Designing a minibinder against a Variovorax acyltransferase

The starting design is a 79-residue minibinder that lays two helices across the strands and loops of its target, dTDP-4-amino-4,6-dideoxy-D-glucose acyltransferase from Variovorax. All structures and binding outcomes here come from computation, and none is measured.

Target sequence: MTWLTQDEIERMGFASVAADAKLSAKASYFNCGRIAIGSRSRVDDFSILSAGDGGVVIGANVHVAAFCFLAGKAEIRLEDFSGLSSRVSVYSSTDDYSGAVLTNPTVPEEFTGVRSAPVLIGRHVIVGSGSVLLPGTQMGEGAALGALSLANGRYEAFGIFAGIPARRLGERQHDLLGKELHYMAHLRDGDEQPER

Starting binder: HLTEEQREQLEMLEEERAMAQKQKRMFEENLRRKRRRADDDDDDDDDDDDEDIAAIIQAIAIIEEIMDFLDDMMDEIRS

This is the structural model for those sequences.
Amino acid sequence: MTWLTQDEIERMGFASVAADAKLSAKASYFNCGRIAIGSRSRVDDFSILSAGDGGVVIGANVHVAAFCFLAGKAEIRLEDFSGLSSRVSVYSSTDDYSGAVLTNPTVPEEFTGVRSAPVLIGRHVIVGSGSVLLPGTQMGEGAALGALSLANGRYEAFGIFAGIPARRLGERQHDLLGKELHYMAHLRDGDEQPER
Amino acid sequence: HLTEEQREQLEMLEEERAMAQKQKRMFEENLRRKRRRADDDDDDDDDDDDEDIAAIIQAIAIIEEIMDFLDDMMDEIRS
């Protein structure tokens, strides 16, 4: 992968980008003044971060894999240690398909009836490849969404969900929280090589 | 006249479009199942089925937009 240089990032006018973040030069970033990317996070090739006025906020230690699509007028927030596998689509806006309004993005908003609601992908959430998250989706801390699944609501912390639309299948182990504490303590103890 | 890098990019985009098309078909099959269930149901969960049907339709539209975007990227490389 080829990463954007520090100079390129500065010229693009992001709201903020941590110095150690890795942004693919082959990914696309729209409305950069509304995009924030935290420490040790990575955005891979061919992903699209298309921020609306609500912004795209990516925390620390977040991986956005290849071919992800993040778009919409409301906030999209990926909290620390969350991950999107390849080809995940996150939409904070969607059209009204009832036939009461026009339905494509080339038409001014007053004619489309676009519905917007923020999307929250909580800490340690894993989203499986090819999944679609609709406006208003809230993934609680540690939740997991299986591959090729559809999320359109509220998903409890540490739940495992899959399907179209996603339904609860089980629960994740909470041991990952202890592992995070060890990692963060390791970073704070002055070790400049945190993954020894 | 395409560079090796451009050829590799086109192959990746073509594979991704094929994956999106498979995904679209899977969502369409689920939509058909949901519609059959709503027609045959005992009236217990009609409102939940309607919400599910609407969500699946929205997802299919999103996948179609992504496929169109992939086609545009490939056309740009070939131009």

Helix 1 runs past target K26, F46, F67 and R87 toward target L148 and I164. Helix 2 returns from target P165, across target V132, L150 and the Y91 and Y97 rings, to target F46. Residues belong to the binder unless marked as the target's. Each mutant is made from the current lead, the best design so far, and compared with it.

Mutant 1. Does D52Y+A59G+I62M+E65K leave the binder's affinity intact?

Result: No, predicted affinity drops sharply. Y52 stays against target P165 but cannot keep aspartate's salt bridge to target R167. G59 lacks the methyl group that rested on target V132 and L150, and K65 loses a faint contact with target Y91. M62 holds target Y91 and adds V132, apparently too little to compensate.

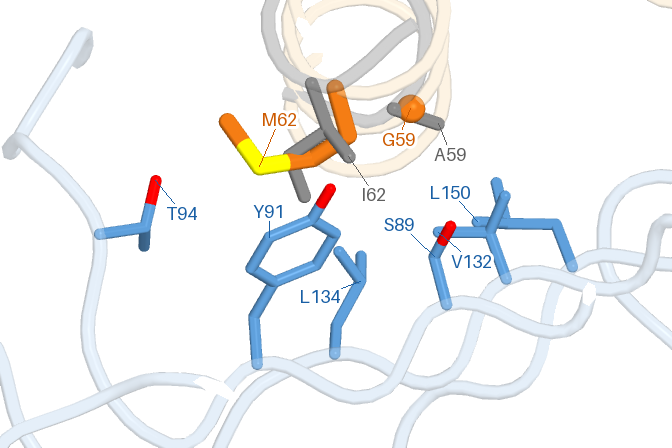
I62M and A59G near target Y91, V132 and L150, with old side chains gray, new ones orange and target residues blue. Throughout, dashed lines are the polar contacts of just the one model drawn; the text follows the consensus of the predictions, so the two can differ.

Mutant 2. Does L13I+M26L damage the interface?

Result: No, it likely benefits binding, and this becomes the current lead. Both helix 1 positions keep their partners: target F67 for I13, and target L148 and I164 for L26. Nearby, Q9 gains contact with target F46 and Q23 with target L148. The branched replacements may fit these greasy surfaces more snugly, though their contributions cannot be separated.

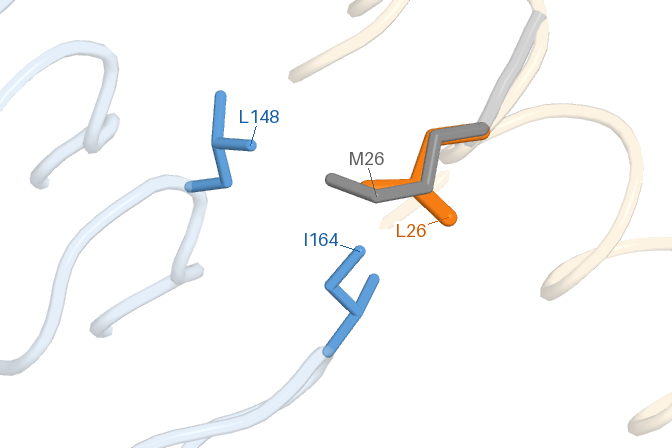
M26L beside target L148 and I164.

Mutant 3. Is I13L+E16Q+L26M+A59G a help, a hindrance, or neither?

Result: A hindrance, by prediction. Undoing the previous substitutions loosens the hold on target F67 and L148, while neutral Q16 gives up the salt bridge to target R87. G59 again only grazes target V132 and L150, and its neighbors I57 and Q58 come off target Y97. Both glycine mutants suggest that position 59 needs a side chain.

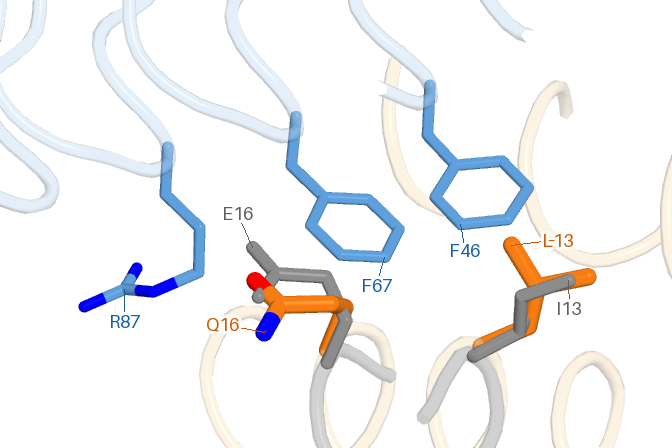
E16Q and I13L near target F46, F67 and R87.

Mutant 4. In which direction does N30W+I56R push binding?

Result: Steeply downward in the prediction, which finds no reliable placement for the binder. N30 and I56 both lay against target I164, one from each helix. A bulky indole and a long, charged arginine may crowd that shared hydrophobic spot.

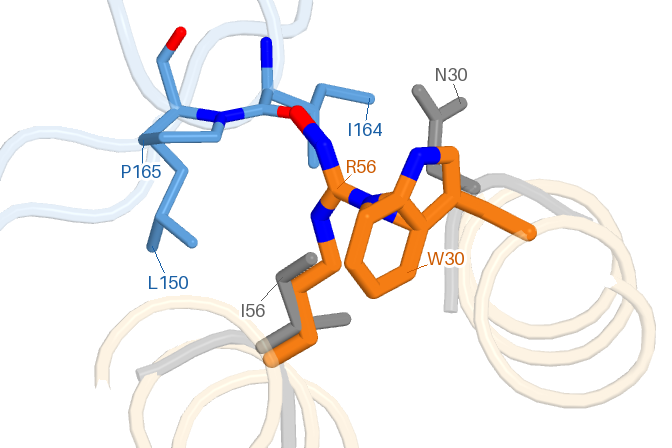
I56R and N30W around target L150, I164 and P165.

Mutant 5. Would M12R+I63F bind less well than the current lead?

Result: No, it is expected to bind about as well, and is not kept. R12 retains methionine's contact with target F46, reaches target F67 and forms a salt bridge with target D45. F63 leans on target V132, which isoleucine only brushed. These added contacts do not explain the unchanged outcome.

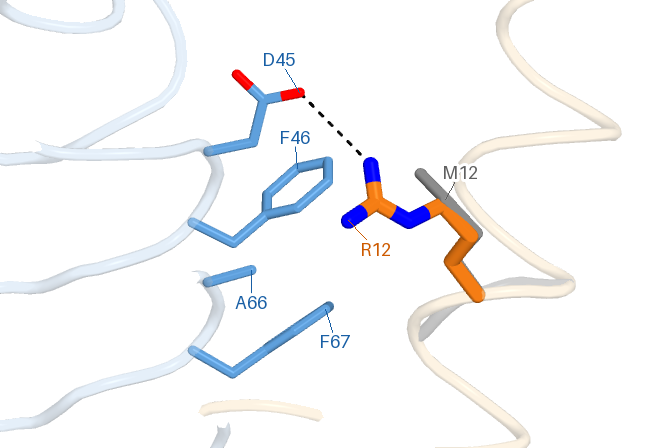
M12R near target D45, F46 and F67.

Mutant 6. Does A20D+L70K make the binder stick better?

Result: Yes, modelled binding improves, and the pair is carried forward. A20 had no lasting partner, whereas D20 forms a salt bridge with target R87, and Q23 now hydrogen-bonds to that arginine too. K70 keeps leucine's contact with target F67 through its long carbon chain, although its positive charge sits near target R87. The new acid is the likelier benefit, but it is not tested alone.

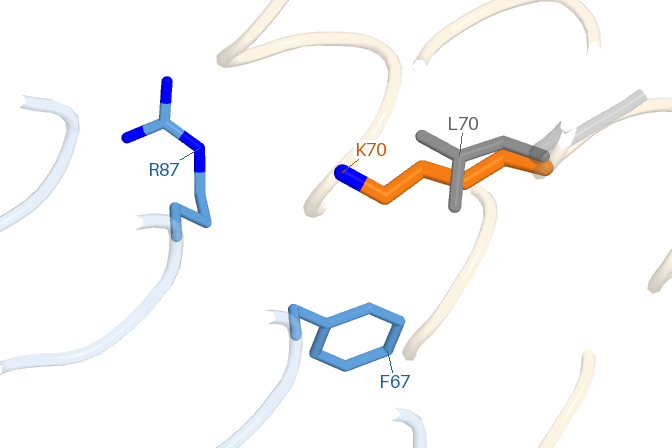
L70K beside target F67 and R87.

Mutant 7. Is affinity preserved with I62E+E65Q?

Result: No, computed affinity falls. E62 stays against target Y91 and gains a hydrogen bond to target Y97, while Q65 shifts from skimming the first ring to skimming the second. Along helix 2, however, I57, Q58 and A59 lose target Y97, L134 and V132, respectively. A carboxylate in this largely nonpolar patch may cost more than its hydrogen bond repays.

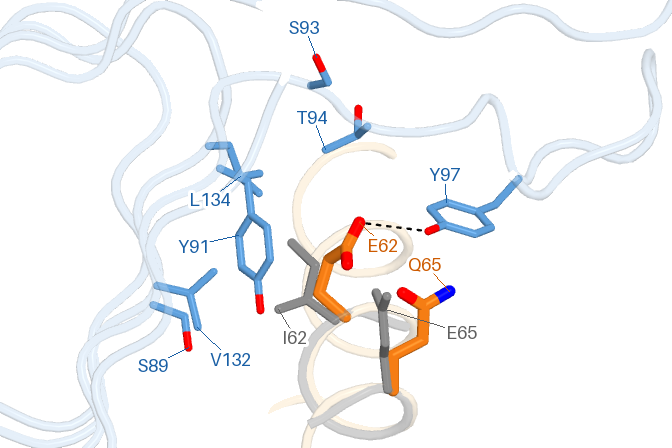
I62E and E65Q near target Y91, Y97 and V132.

Mutant 8. Does I57T+A59S harm the interface?

Result: Yes, binding likely suffers badly, and the binder settles into a different pose. T57 loses isoleucine's contact with target Y97. S59 leaves target V132 and L150 and just brushes target A162 and L169. Putting hydroxyl groups at two hydrophobic contacts plausibly unseats helix 2.

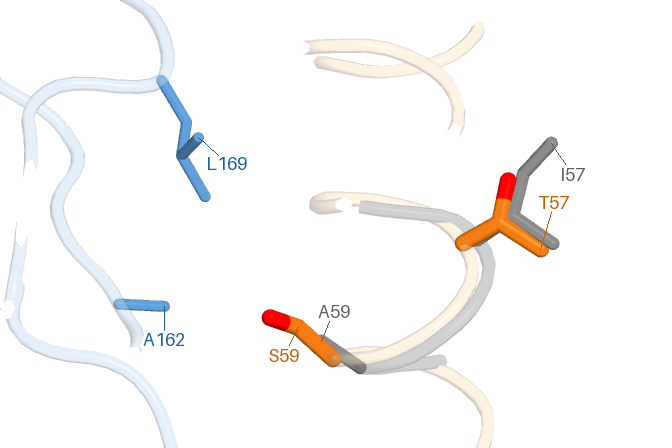
A59S and I57T with target A162 and L169, the earlier binder overlaid on the mutant's pose.

Mutant 9. What is the verdict on Q58N+I63L+E65Y+I66R?

Result: A major hindrance to predicted binding, with no dependable pose. Q58 reached target T94, Y97 and L134, and asparagine may be too short to do so. R66 brings a charge to where isoleucine met target F69. Positions 63 and 65 made only light contacts, but none of the four can be singled out.

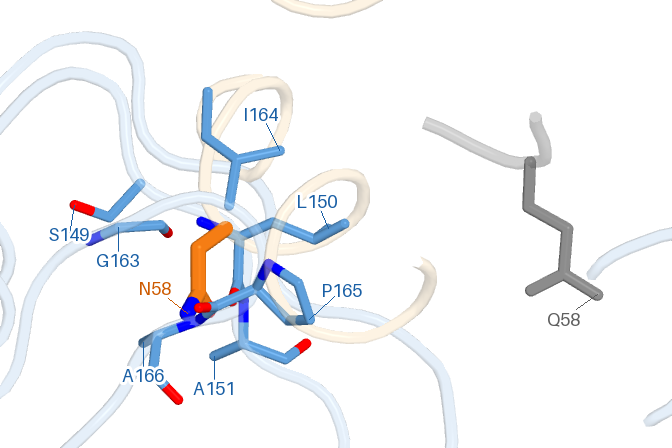
Q58N with target L150, I164 and P165, the mutant overlaid on the earlier design's pose.

Mutant 10. Which way does K34R+A59V move binding?

Result: Downward, according to the model. K34 sat near the like charge of target R167, whereas R34 hydrogen-bonds to the backbone of target I164. V59 adds target L134 to alanine's contacts. Yet Q58 loses that same leucine, F27 loses target V132, and the salt bridge from D20 to target R87 breaks. Valine may be large enough to displace its neighbors.

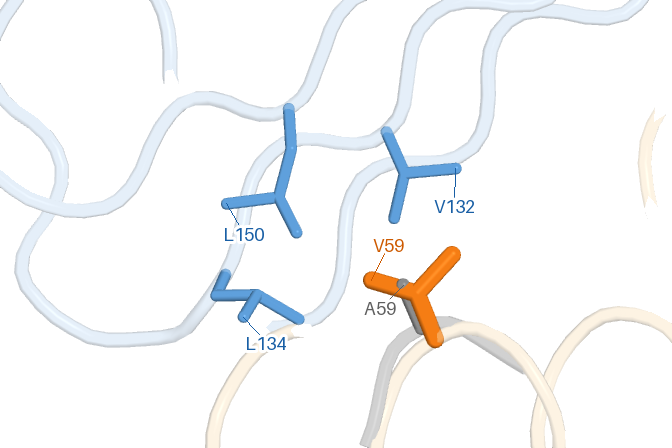
A59V among target V132, L134 and L150.

Mutant 11. Would E16T+Q23K+F27K+D52A bind more weakly than the current lead?

Result: Yes, far more weakly by prediction, and its placement is uncertain. The substitutions remove the acids paired with target R87 and R167, and put lysine where Q23 hydrogen-bonded to target R87. They also replace the F27 ring, which covered target V132, L150 and I164, with a charge. Repulsion and lost packing could both contribute.

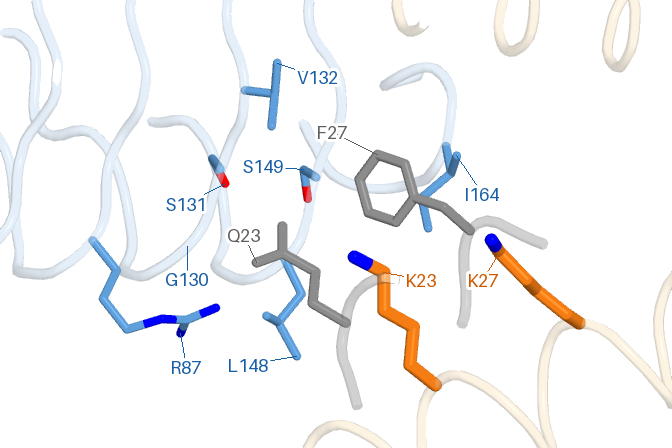
Q23K and F27K near target R87, V132, L148 and I164, the mutant overlaid on the earlier design's pose.

Mutant 12. Does E16A+Q23A+A54E+I66T tighten the binder's grip?

Result: Yes, predicted binding improves, making this the current lead. A16 still touches target F67 and R87 without its salt bridge, and A23 sheds the hydrogen bonds to target R87 and G130. T66 keeps isoleucine's contact with target F69. Position 54, previously unengaged, now hydrogen-bonds to the backbone of target Y97, despite the nearby like charge of target D96. Q58 gains hydrogen bonds to target T94 and the D95 backbone. A firmer hold on this loop may outweigh the losses, with D20 still pairing with target R87.

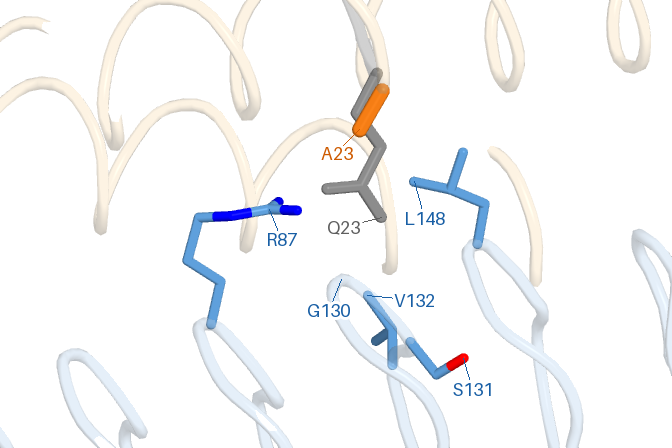
Q23A near target R87, G130 and L148.

Mutant 13. Does affinity survive A23S+N30S?

Result: Yes, predicted affinity is essentially unchanged, so the current lead stays. S23 hydrogen-bonds to target R87, where alanine merely grazed target L148, but A16 loses contact with that arginine. S30 rests on target I164 as asparagine did. Small polar residues seem tolerated at both helix 1 sites.

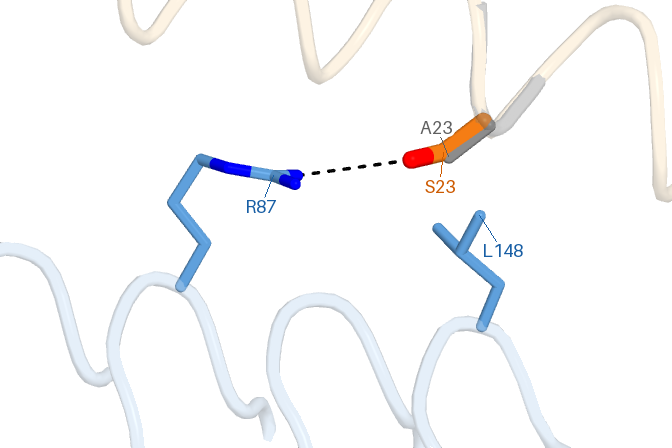
A23S beside target R87 and L148.

Mutant 14. Does Q9D+F69T weaken the interface?

Result: No, binding likely holds, though the pair is not adopted. D9 keeps glutamine's contacts with target K26 and F46 and adds a salt bridge to the lysine. Binder T69 still reaches target I48, suggesting that an aromatic ring is dispensable at this end of the interface.

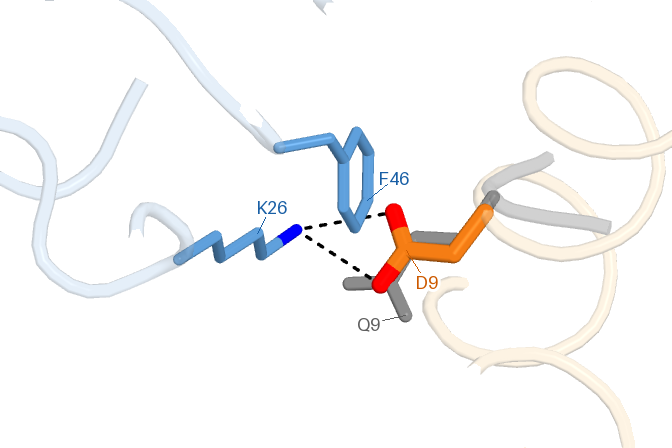
Q9D near target K26 and F46.

Mutant 15. Does F27H+D52E help, hinder, or do neither?

Result: It greatly hinders modelled binding, leaving no trustworthy pose. F27 spanned target V132, L148, L150 and I164, a surface that probably suits histidine's smaller, polar ring poorly. E52 keeps the charge but lengthens a side chain lying against target P165, so it may share the blame.

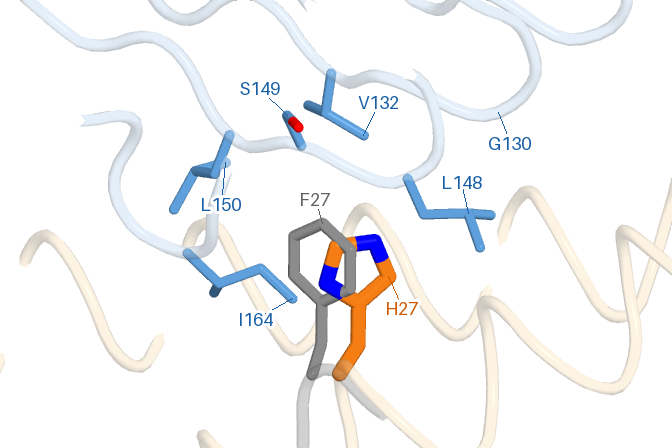
F27H among target V132, L148, L150 and I164.

The best design overall is mutant 12, which carries L13I+E16A+A20D+Q23A+M26L+A54E+I66T+L70K. It is predicted to bind far better than the starting design, with a confidently modelled interface.

Final binder: HLTEEQREQLEMIEEARAMDQKAKRLFEENLRRKRRRADDDDDDDDDDDDEDIEAIIQAIAIIEETMDFKDDMMDEIRS

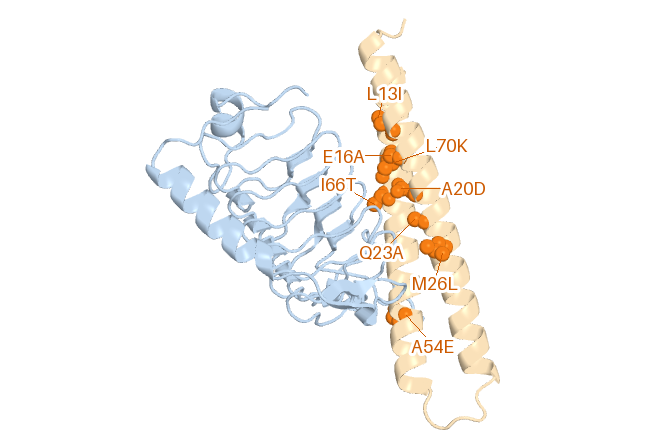
The whole final complex, with the target pale blue, the binder pale orange and side chains that differ from the start as orange spheres.

The predictions favor hydrophobic cover for target V132, L148, L150 and I164, supplied by L26, F27, I56 and a small A59. They also favor I57 and I62 against target Y97 and Y91, with Q58 and E54 hydrogen-bonding to the loop from target T94 to Y97. Around target F67 and R87, the preferred arrangement has I13, small residues at 16 and 23, and an acid at 20. Positions 9, 12, 63 and 69 appear more forgiving.

Because substitutions always come in groups, the cautions are inferences. The predictions argue against glycine, serine or valine at 59, polar or charged replacements at 27, 56, 57 and 62, great bulk at 30, and replacing D52. Extra contacts alone do not guarantee better predicted binding, especially when they disturb the packing next door.